Side-chain replacements in an antibody Fv directed at a peptidase A2 domain-containing protein

The target is a peptidase A2 domain-containing protein from Chloroflexota: MPNYDAERFDPPAPFAQLSLRHPINRQRTTNVFMLLDSGADATLIPRKALSSLELEVDASQVYELLAFDGTVSYAFPVQPDLIFLNRVFHGRYLVIEAEWGVFGRDILDFVPVVLNGPALTWHEFRQTS

The starting Fv, with heavy (HC) and light (LC) chains each numbered sequentially: VH: EVQLLESGGDLIQPGGSLRLSCAASGVTISDNYMSWVRQAPGKGLEWVSIIYTSGSTTYADSVKGRFTISRDNSKNTLYLQMHSLRAEDTAVYYCARKGYMNGFDVWGKGTTVTVSS VL: DIVMTQSPSFLSASVGDRVTITCRASQGIEAILAWYQQKPGKAPKLLIQAASDLLSGVPSRFSGSGSGTEFTLTISSLQPEDFATYYCQQNYGRPDTFGQGTKVEIK

Nothing here is measured; all structures and effects are predicted.

1. Introducing HC Tyr33Arg/LC Asp53Ser greatly lowers predicted affinity relative to the starting design, the initial reference. HC Tyr33 packs against target Pro23 and His90, and LC Asp53 forms a salt bridge with target Arg87. The variant cannot be placed reliably, but adding positive charge and removing negative charge probably suits this arginine-rich surface poorly.

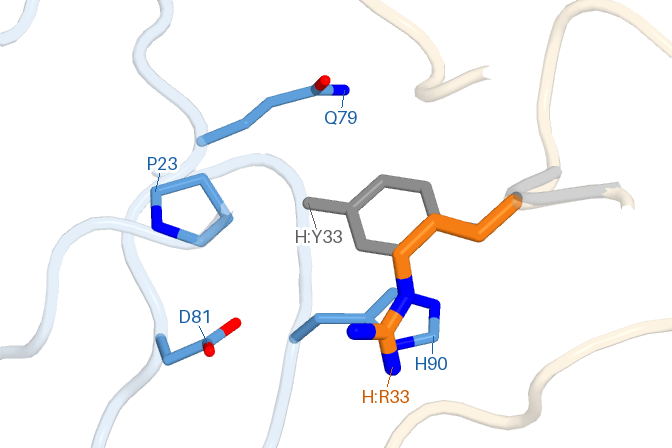
HC Tyr33Arg overlaid on the earlier pose near target Pro23, Gln79, Asp81 and His90, with the old side chain gray, the new orange and target residues blue. Throughout, dashed lines are the polar contacts of just the one model drawn; the discussion ignores those that don't recur across predictions.

2. For HC Tyr52Trp/Tyr100Trp, the computed consequence is a large loss of binding. HC Tyr52 hydrogen-bonds to the backbone of target Pro23, while HC Tyr100 lies among target Phe89, His90, Ile107 and Phe110 and hydrogen-bonds to target Tyr93 and the Asp106 backbone. Tryptophan is bulkier and lacks the hydroxyl, though no dependable pose emerges to show which replacement matters.

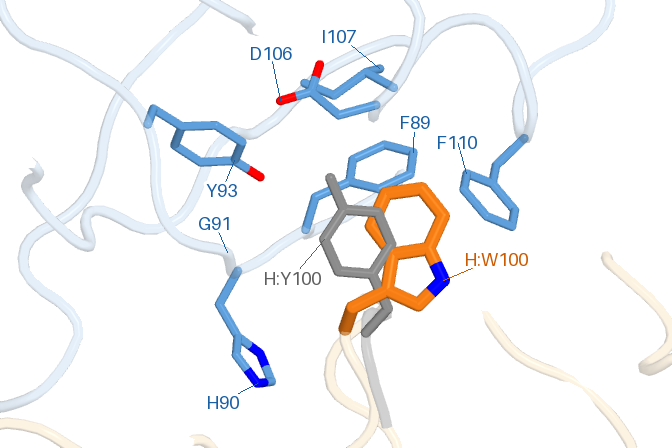
HC Tyr100Trp among target Phe89, His90, Gly91, Tyr93, Asp106, Ile107 and Phe110.

3. HC Tyr52Glu/LC Asp53Ser severely impairs predicted binding, and the binding mode becomes uncertain. Glutamate would put a charge against nonpolar target Pro23 and Ile24, and serine again forfeits the salt bridge to target Arg87. Either could be responsible.

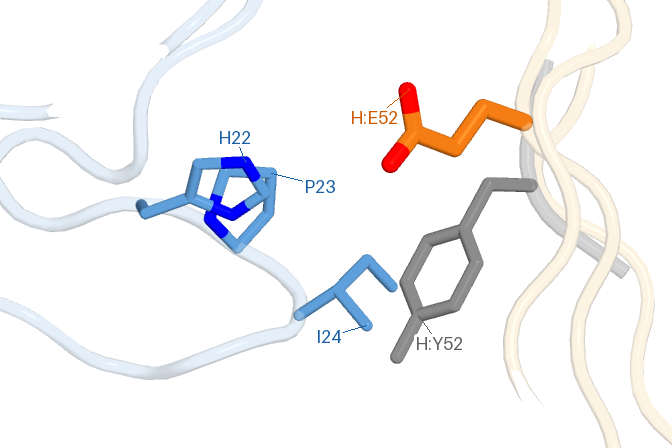
HC Tyr52Glu beside target His22, Pro23 and Ile24.

4. For LC Asn91Pro/Tyr92His, the prediction is weaker binding. In CDR-L3, Asn91 hydrogen-bonds to target Arg26 through its side chain and to target Arg21 and Arg26 through its backbone; proline keeps only the backbone bond to Arg26. LC His92 bonds to target Arg21 and Arg28, which tyrosine only grazes, but this apparently does not compensate.

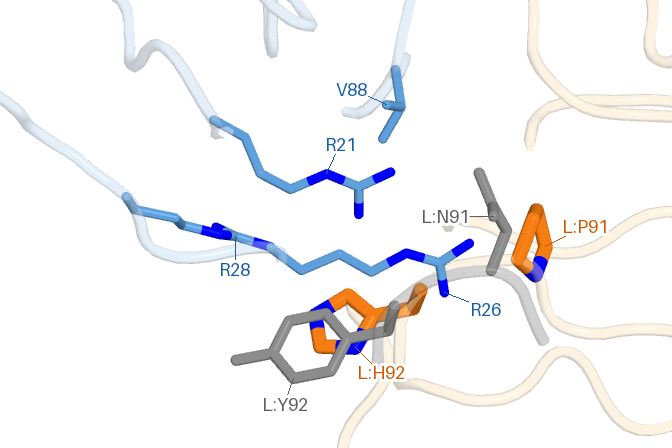
LC Asn91Pro/Tyr92His with target Arg21, Arg26, Arg28 and Val88.

5. According to the prediction, HC Gly99Pro/LC Tyr92Arg binds far worse than the reference, with no well-defined pose. Proline may distort CDR-H3 where the Gly99 backbone bonds to target His90, and the new arginine could be repelled by target Arg21, Arg26 and Arg28.

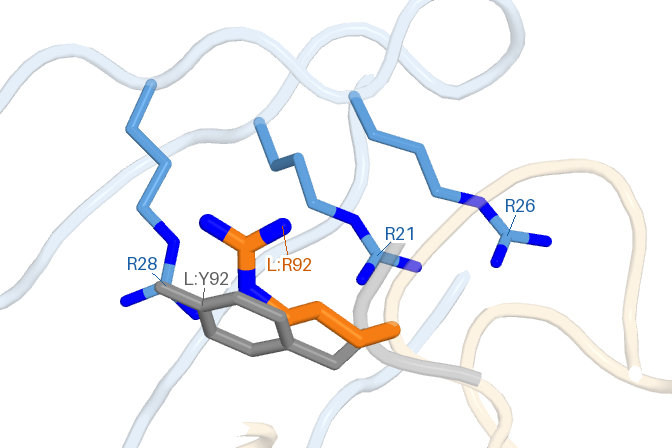
LC Tyr92Arg overlaid on the earlier pose near target Arg21, Arg26 and Arg28.

6. Introducing LC Arg94Thr/Asp96Trp sharply lowers predicted affinity and leaves the complex poorly defined. LC Arg94 makes only marginal contact, whereas LC Asp96 forms a salt bridge with target Arg26. Exchanging that carboxylate for a bulky ring is the likelier cause.

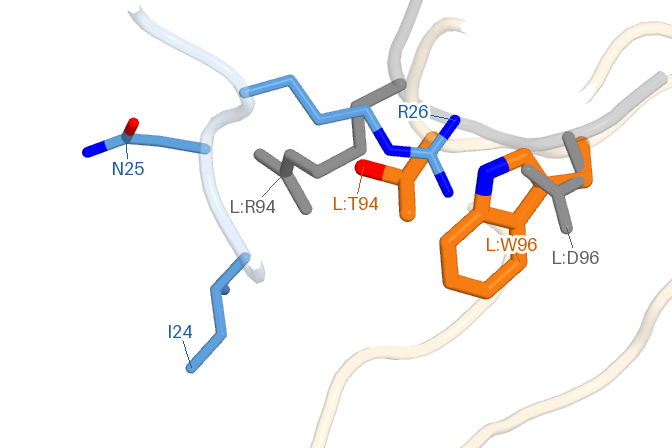
LC Arg94Thr/Asp96Trp overlaid on the earlier pose near target Ile24, Asn25 and Arg26.

7. For HC Tyr52Ile/LC Ala31Gly, the computed consequence is a gain in binding. Isoleucine gives up the hydrogen bond to target Pro23 but still packs on Pro23 and Ile24, and HC Ser56 and Thr58 now reach target Ile24 too. The smaller side chain may let CDR-H2 settle closer. LC Gly31 trades alanine's packing on target Asn86 for a backbone hydrogen bond. Both replacements pass into the new reference, their separate contributions unknown.

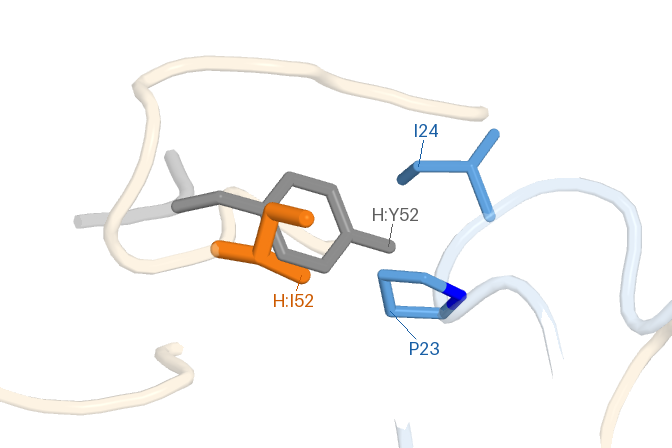
HC Tyr52Ile against target Pro23 and Ile24.

8. HC Ile52Tyr/LC Asn91Thr greatly impairs predicted binding. The restored tyrosine packs on target Pro23 and Ile24, but HC Ser56 and Thr58 lose their hold on Ile24. LC Thr91 bonds to target Arg21 and Arg26 through its backbone alone, without asparagine's side-chain bond. Both losses plausibly contribute.

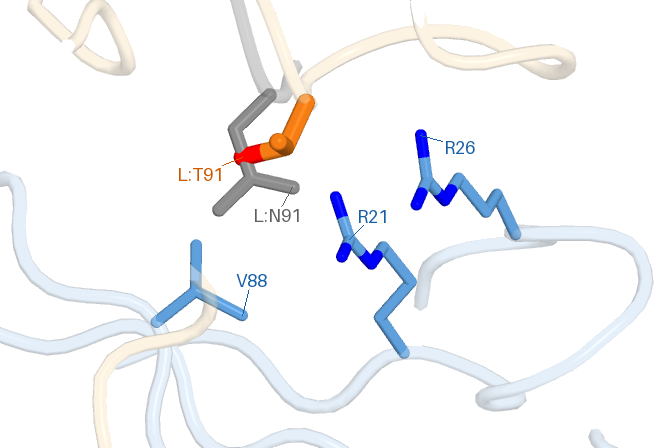
LC Asn91Thr with target Arg21, Arg26 and Val88.

9. HC Ile52Tyr/Thr58Val is predicted to give weaker binding. Tyrosine regains its bond to the target Pro23 backbone, yet HC Val58 scarcely reaches target Ile24 and HC Ser56 loses it. LC Gly31 and Ile32 also lose contact with target Asn86. The recovered bond seems worth less than these contacts.

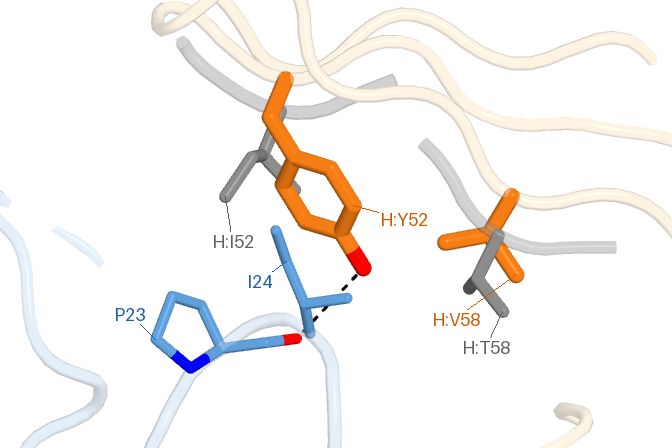
HC Ile52Tyr/Thr58Val against target Pro23 and Ile24.

10. According to the prediction, LC Gly93Ala/Asp96Glu binds worse than the reference. Both positions keep their interactions with target Arg26, a backbone hydrogen bond and a salt bridge respectively. Elsewhere some contacts form and others break, including that of LC Ile32 with target Asn86, so the contacts offer no clear explanation.

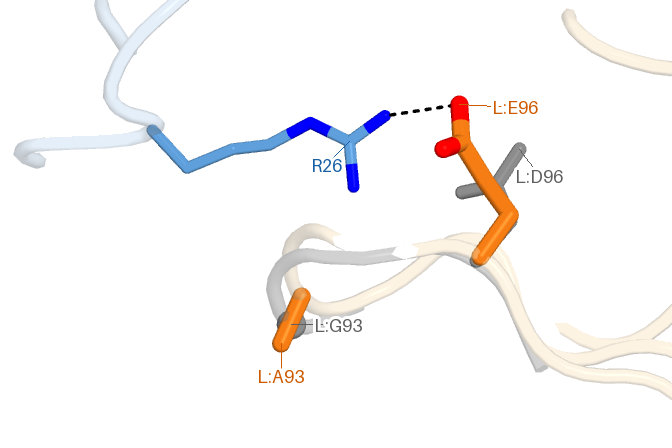
LC Gly93Ala/Asp96Glu around target Arg26.

11. Introducing HC Tyr33Leu/LC Ala50Asn lowers predicted affinity by a wide margin. Leucine retains packing on target His90 but loses target Pro23 and the hydrogen bond that tyrosine makes to target Asp81 in the reference. LC Asn50 engages target Arg87 and the Val88 backbone instead of Asn86, which LC Gly31 and Ile32 also release. Tyrosine's reach and hydroxyl may both be useful here.

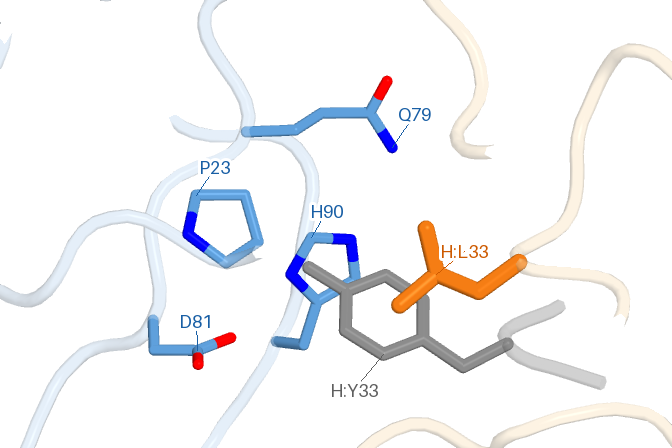
HC Tyr33Leu near target Pro23, Gln79, Asp81 and His90.

12. For HC Tyr100Thr/LC Asp96Glu, the computed consequence is a large loss of binding. Threonine keeps the backbone bond to target His90 but packs only on target Phe110, giving up the ring's other packing and the bonds to target Tyr93 and Asp106. LC Glu96 preserves the salt bridge to target Arg26. The underfilled pocket probably explains why this loss exceeds that of variant 10, which also carries glutamate.

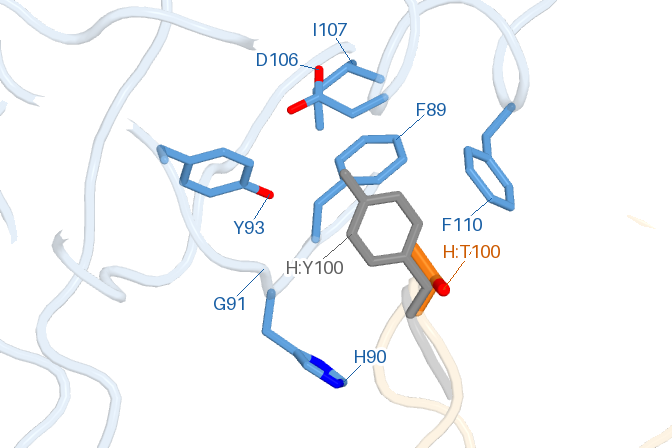
HC Tyr100Thr among target Phe89, His90, Gly91, Tyr93, Asp106, Ile107 and Phe110.

13. HC Gly99Asn/Asn102Ile severely impairs predicted binding. The backbone bond from HC position 99 to target His90 survives, but HC Ile102 only brushes target Val88, on which asparagine packs, and HC Tyr33 loses target Pro23. These modest changes hardly explain so large a loss; CDR-H3 may accommodate the new shapes poorly.

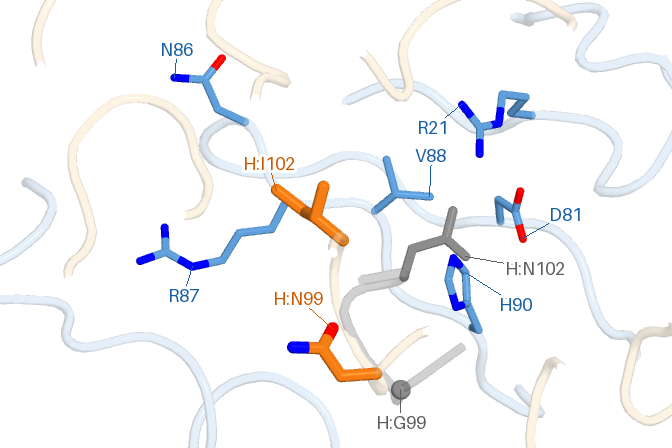
HC Gly99Asn/Asn102Ile near target Arg21, Asp81, Asn86, Arg87, Val88 and His90.

14. HC Thr58Ile/Met101Val is expected to leave binding about the same. HC Ile58 still packs on target Ile24, and HC Val101 adds target Phe110 to methionine's contacts with Arg87 and Phe89. Lost contacts from HC Tyr100 to target Tyr93 and HC Asn102 to target Val88 may offset this. Neither replacement is kept.

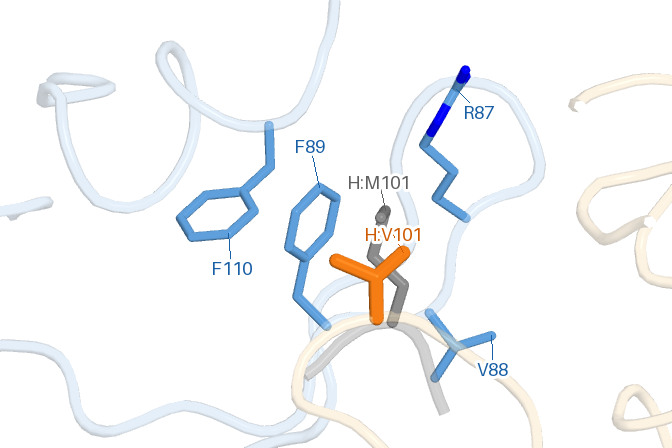
HC Met101Val with target Arg87, Val88, Phe89 and Phe110.

15. According to the prediction, HC Asn102Ser/LC Arg94Gln binds better than the reference. Serine packs on target His90 as well as Val88, suggesting that a small residue fits well here. Glutamine loses target Asn25 but stays against target Arg26, where removing a positive charge should ease repulsion. Although the bond from HC Tyr100 to target Tyr93 is lost, the pair is carried forward as the new reference.

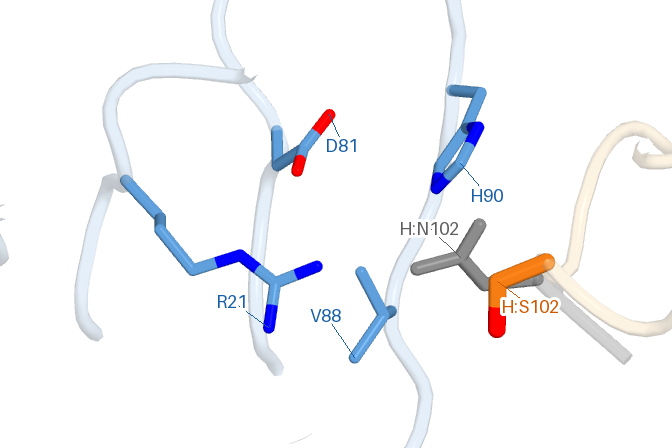
HC Asn102Ser near target Arg21, Asp81, Val88 and His90.

16. Introducing HC Ile52Tyr/LC Asn91Thr into this reference lowers its predicted affinity. As in variant 8, the side-chain bond to target Arg26 and the packing of HC Ser56 and Thr58 on target Ile24 disappear; HC Tyr33 also loses target Asp81. New hydrogen bonds to target Pro23, His90 and Tyr93 apparently fail to make up the difference.

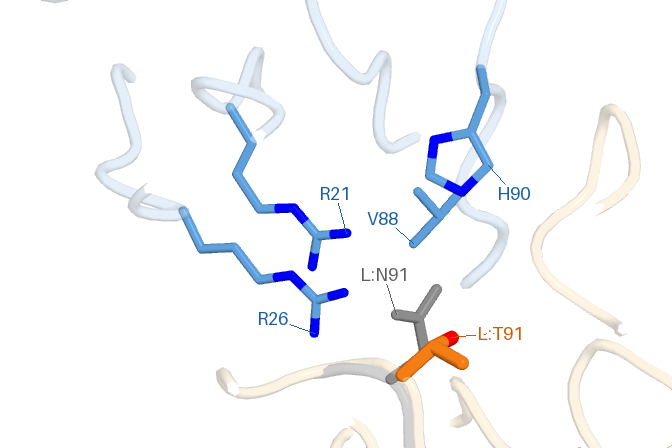
LC Asn91Thr with target Arg21, Arg26, Val88 and His90.

17. For HC Thr58Asn/Tyr100Trp, the computed consequence is a loss of binding. HC Asn58 keeps its packing on target Ile24 and adds a bond to that residue's backbone. Tryptophan occupies the pocket and reaches target Ile107, but loses packing on target His90 and the bond to the Asp106 backbone, which suggests that tyrosine fits better.

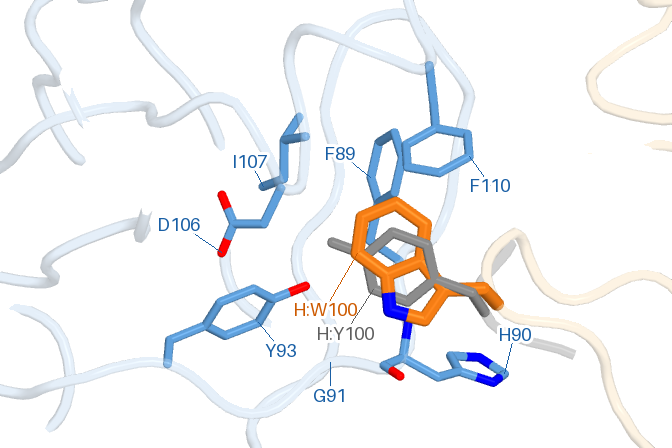
HC Tyr100Trp among target Phe89, His90, Gly91, Tyr93, Asp106, Ile107 and Phe110.

The best design is variant 15, which carries HC Tyr52Ile/Asn102Ser and LC Ala31Gly/Arg94Gln. It has a confidently modelled interface and is predicted to bind far better than the starting Fv.

Its sequence is: VH: EVQLLESGGDLIQPGGSLRLSCAASGVTISDNYMSWVRQAPGKGLEWVSIIITSGSTTYADSVKGRFTISRDNSKNTLYLQMHSLRAEDTAVYYCARKGYMSGFDVWGKGTTVTVSS VL: DIVMTQSPSFLSASVGDRVTITCRASQGIEGILAWYQQKPGKAPKLLIQAASDLLSGVPSRFSGSGSGTEFTLTISSLQPEDFATYYCQQNYGQPDTFGQGTKVEIK

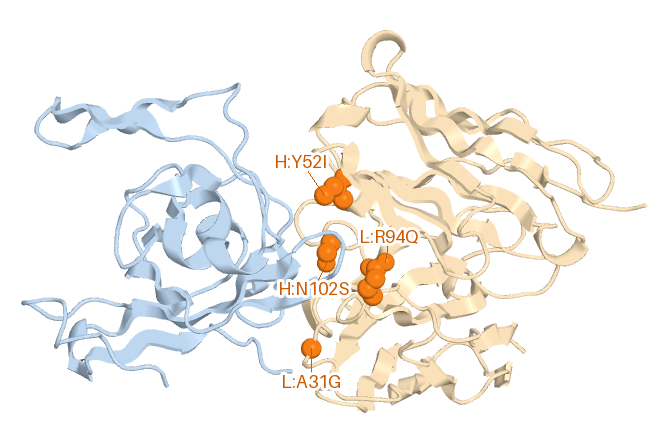
The final complex, with the target pale blue, the binder pale orange and side chains that differ from the start as orange spheres.

Because replacements come in pairs, preferences at single positions are inferences. The predictions favor tyrosine at HC 100, filling the pocket by target Phe89, His90 and Phe110, and at HC 33, spanning target Pro23, Asp81 and His90. They favor a compact hydrophobe at HC 52 against target Pro23 and Ile24, and small residues at HC 99, HC 102 and LC 31 along the target stretch from Asn86 to His90. HC 58 and 101 appear to tolerate branched hydrophobes.

The target's arginines call for acidic and polar partners: LC Asp96 and Asn91 for Arg26, LC Asp53 for Arg87, LC Glu30 (never varied) for Arg28, and a neutral residue at LC 94. The predictions argue against adding positive charge, removing these salt bridges, placing proline at HC 99 or LC 91, and putting a large ring or a charge at HC 52.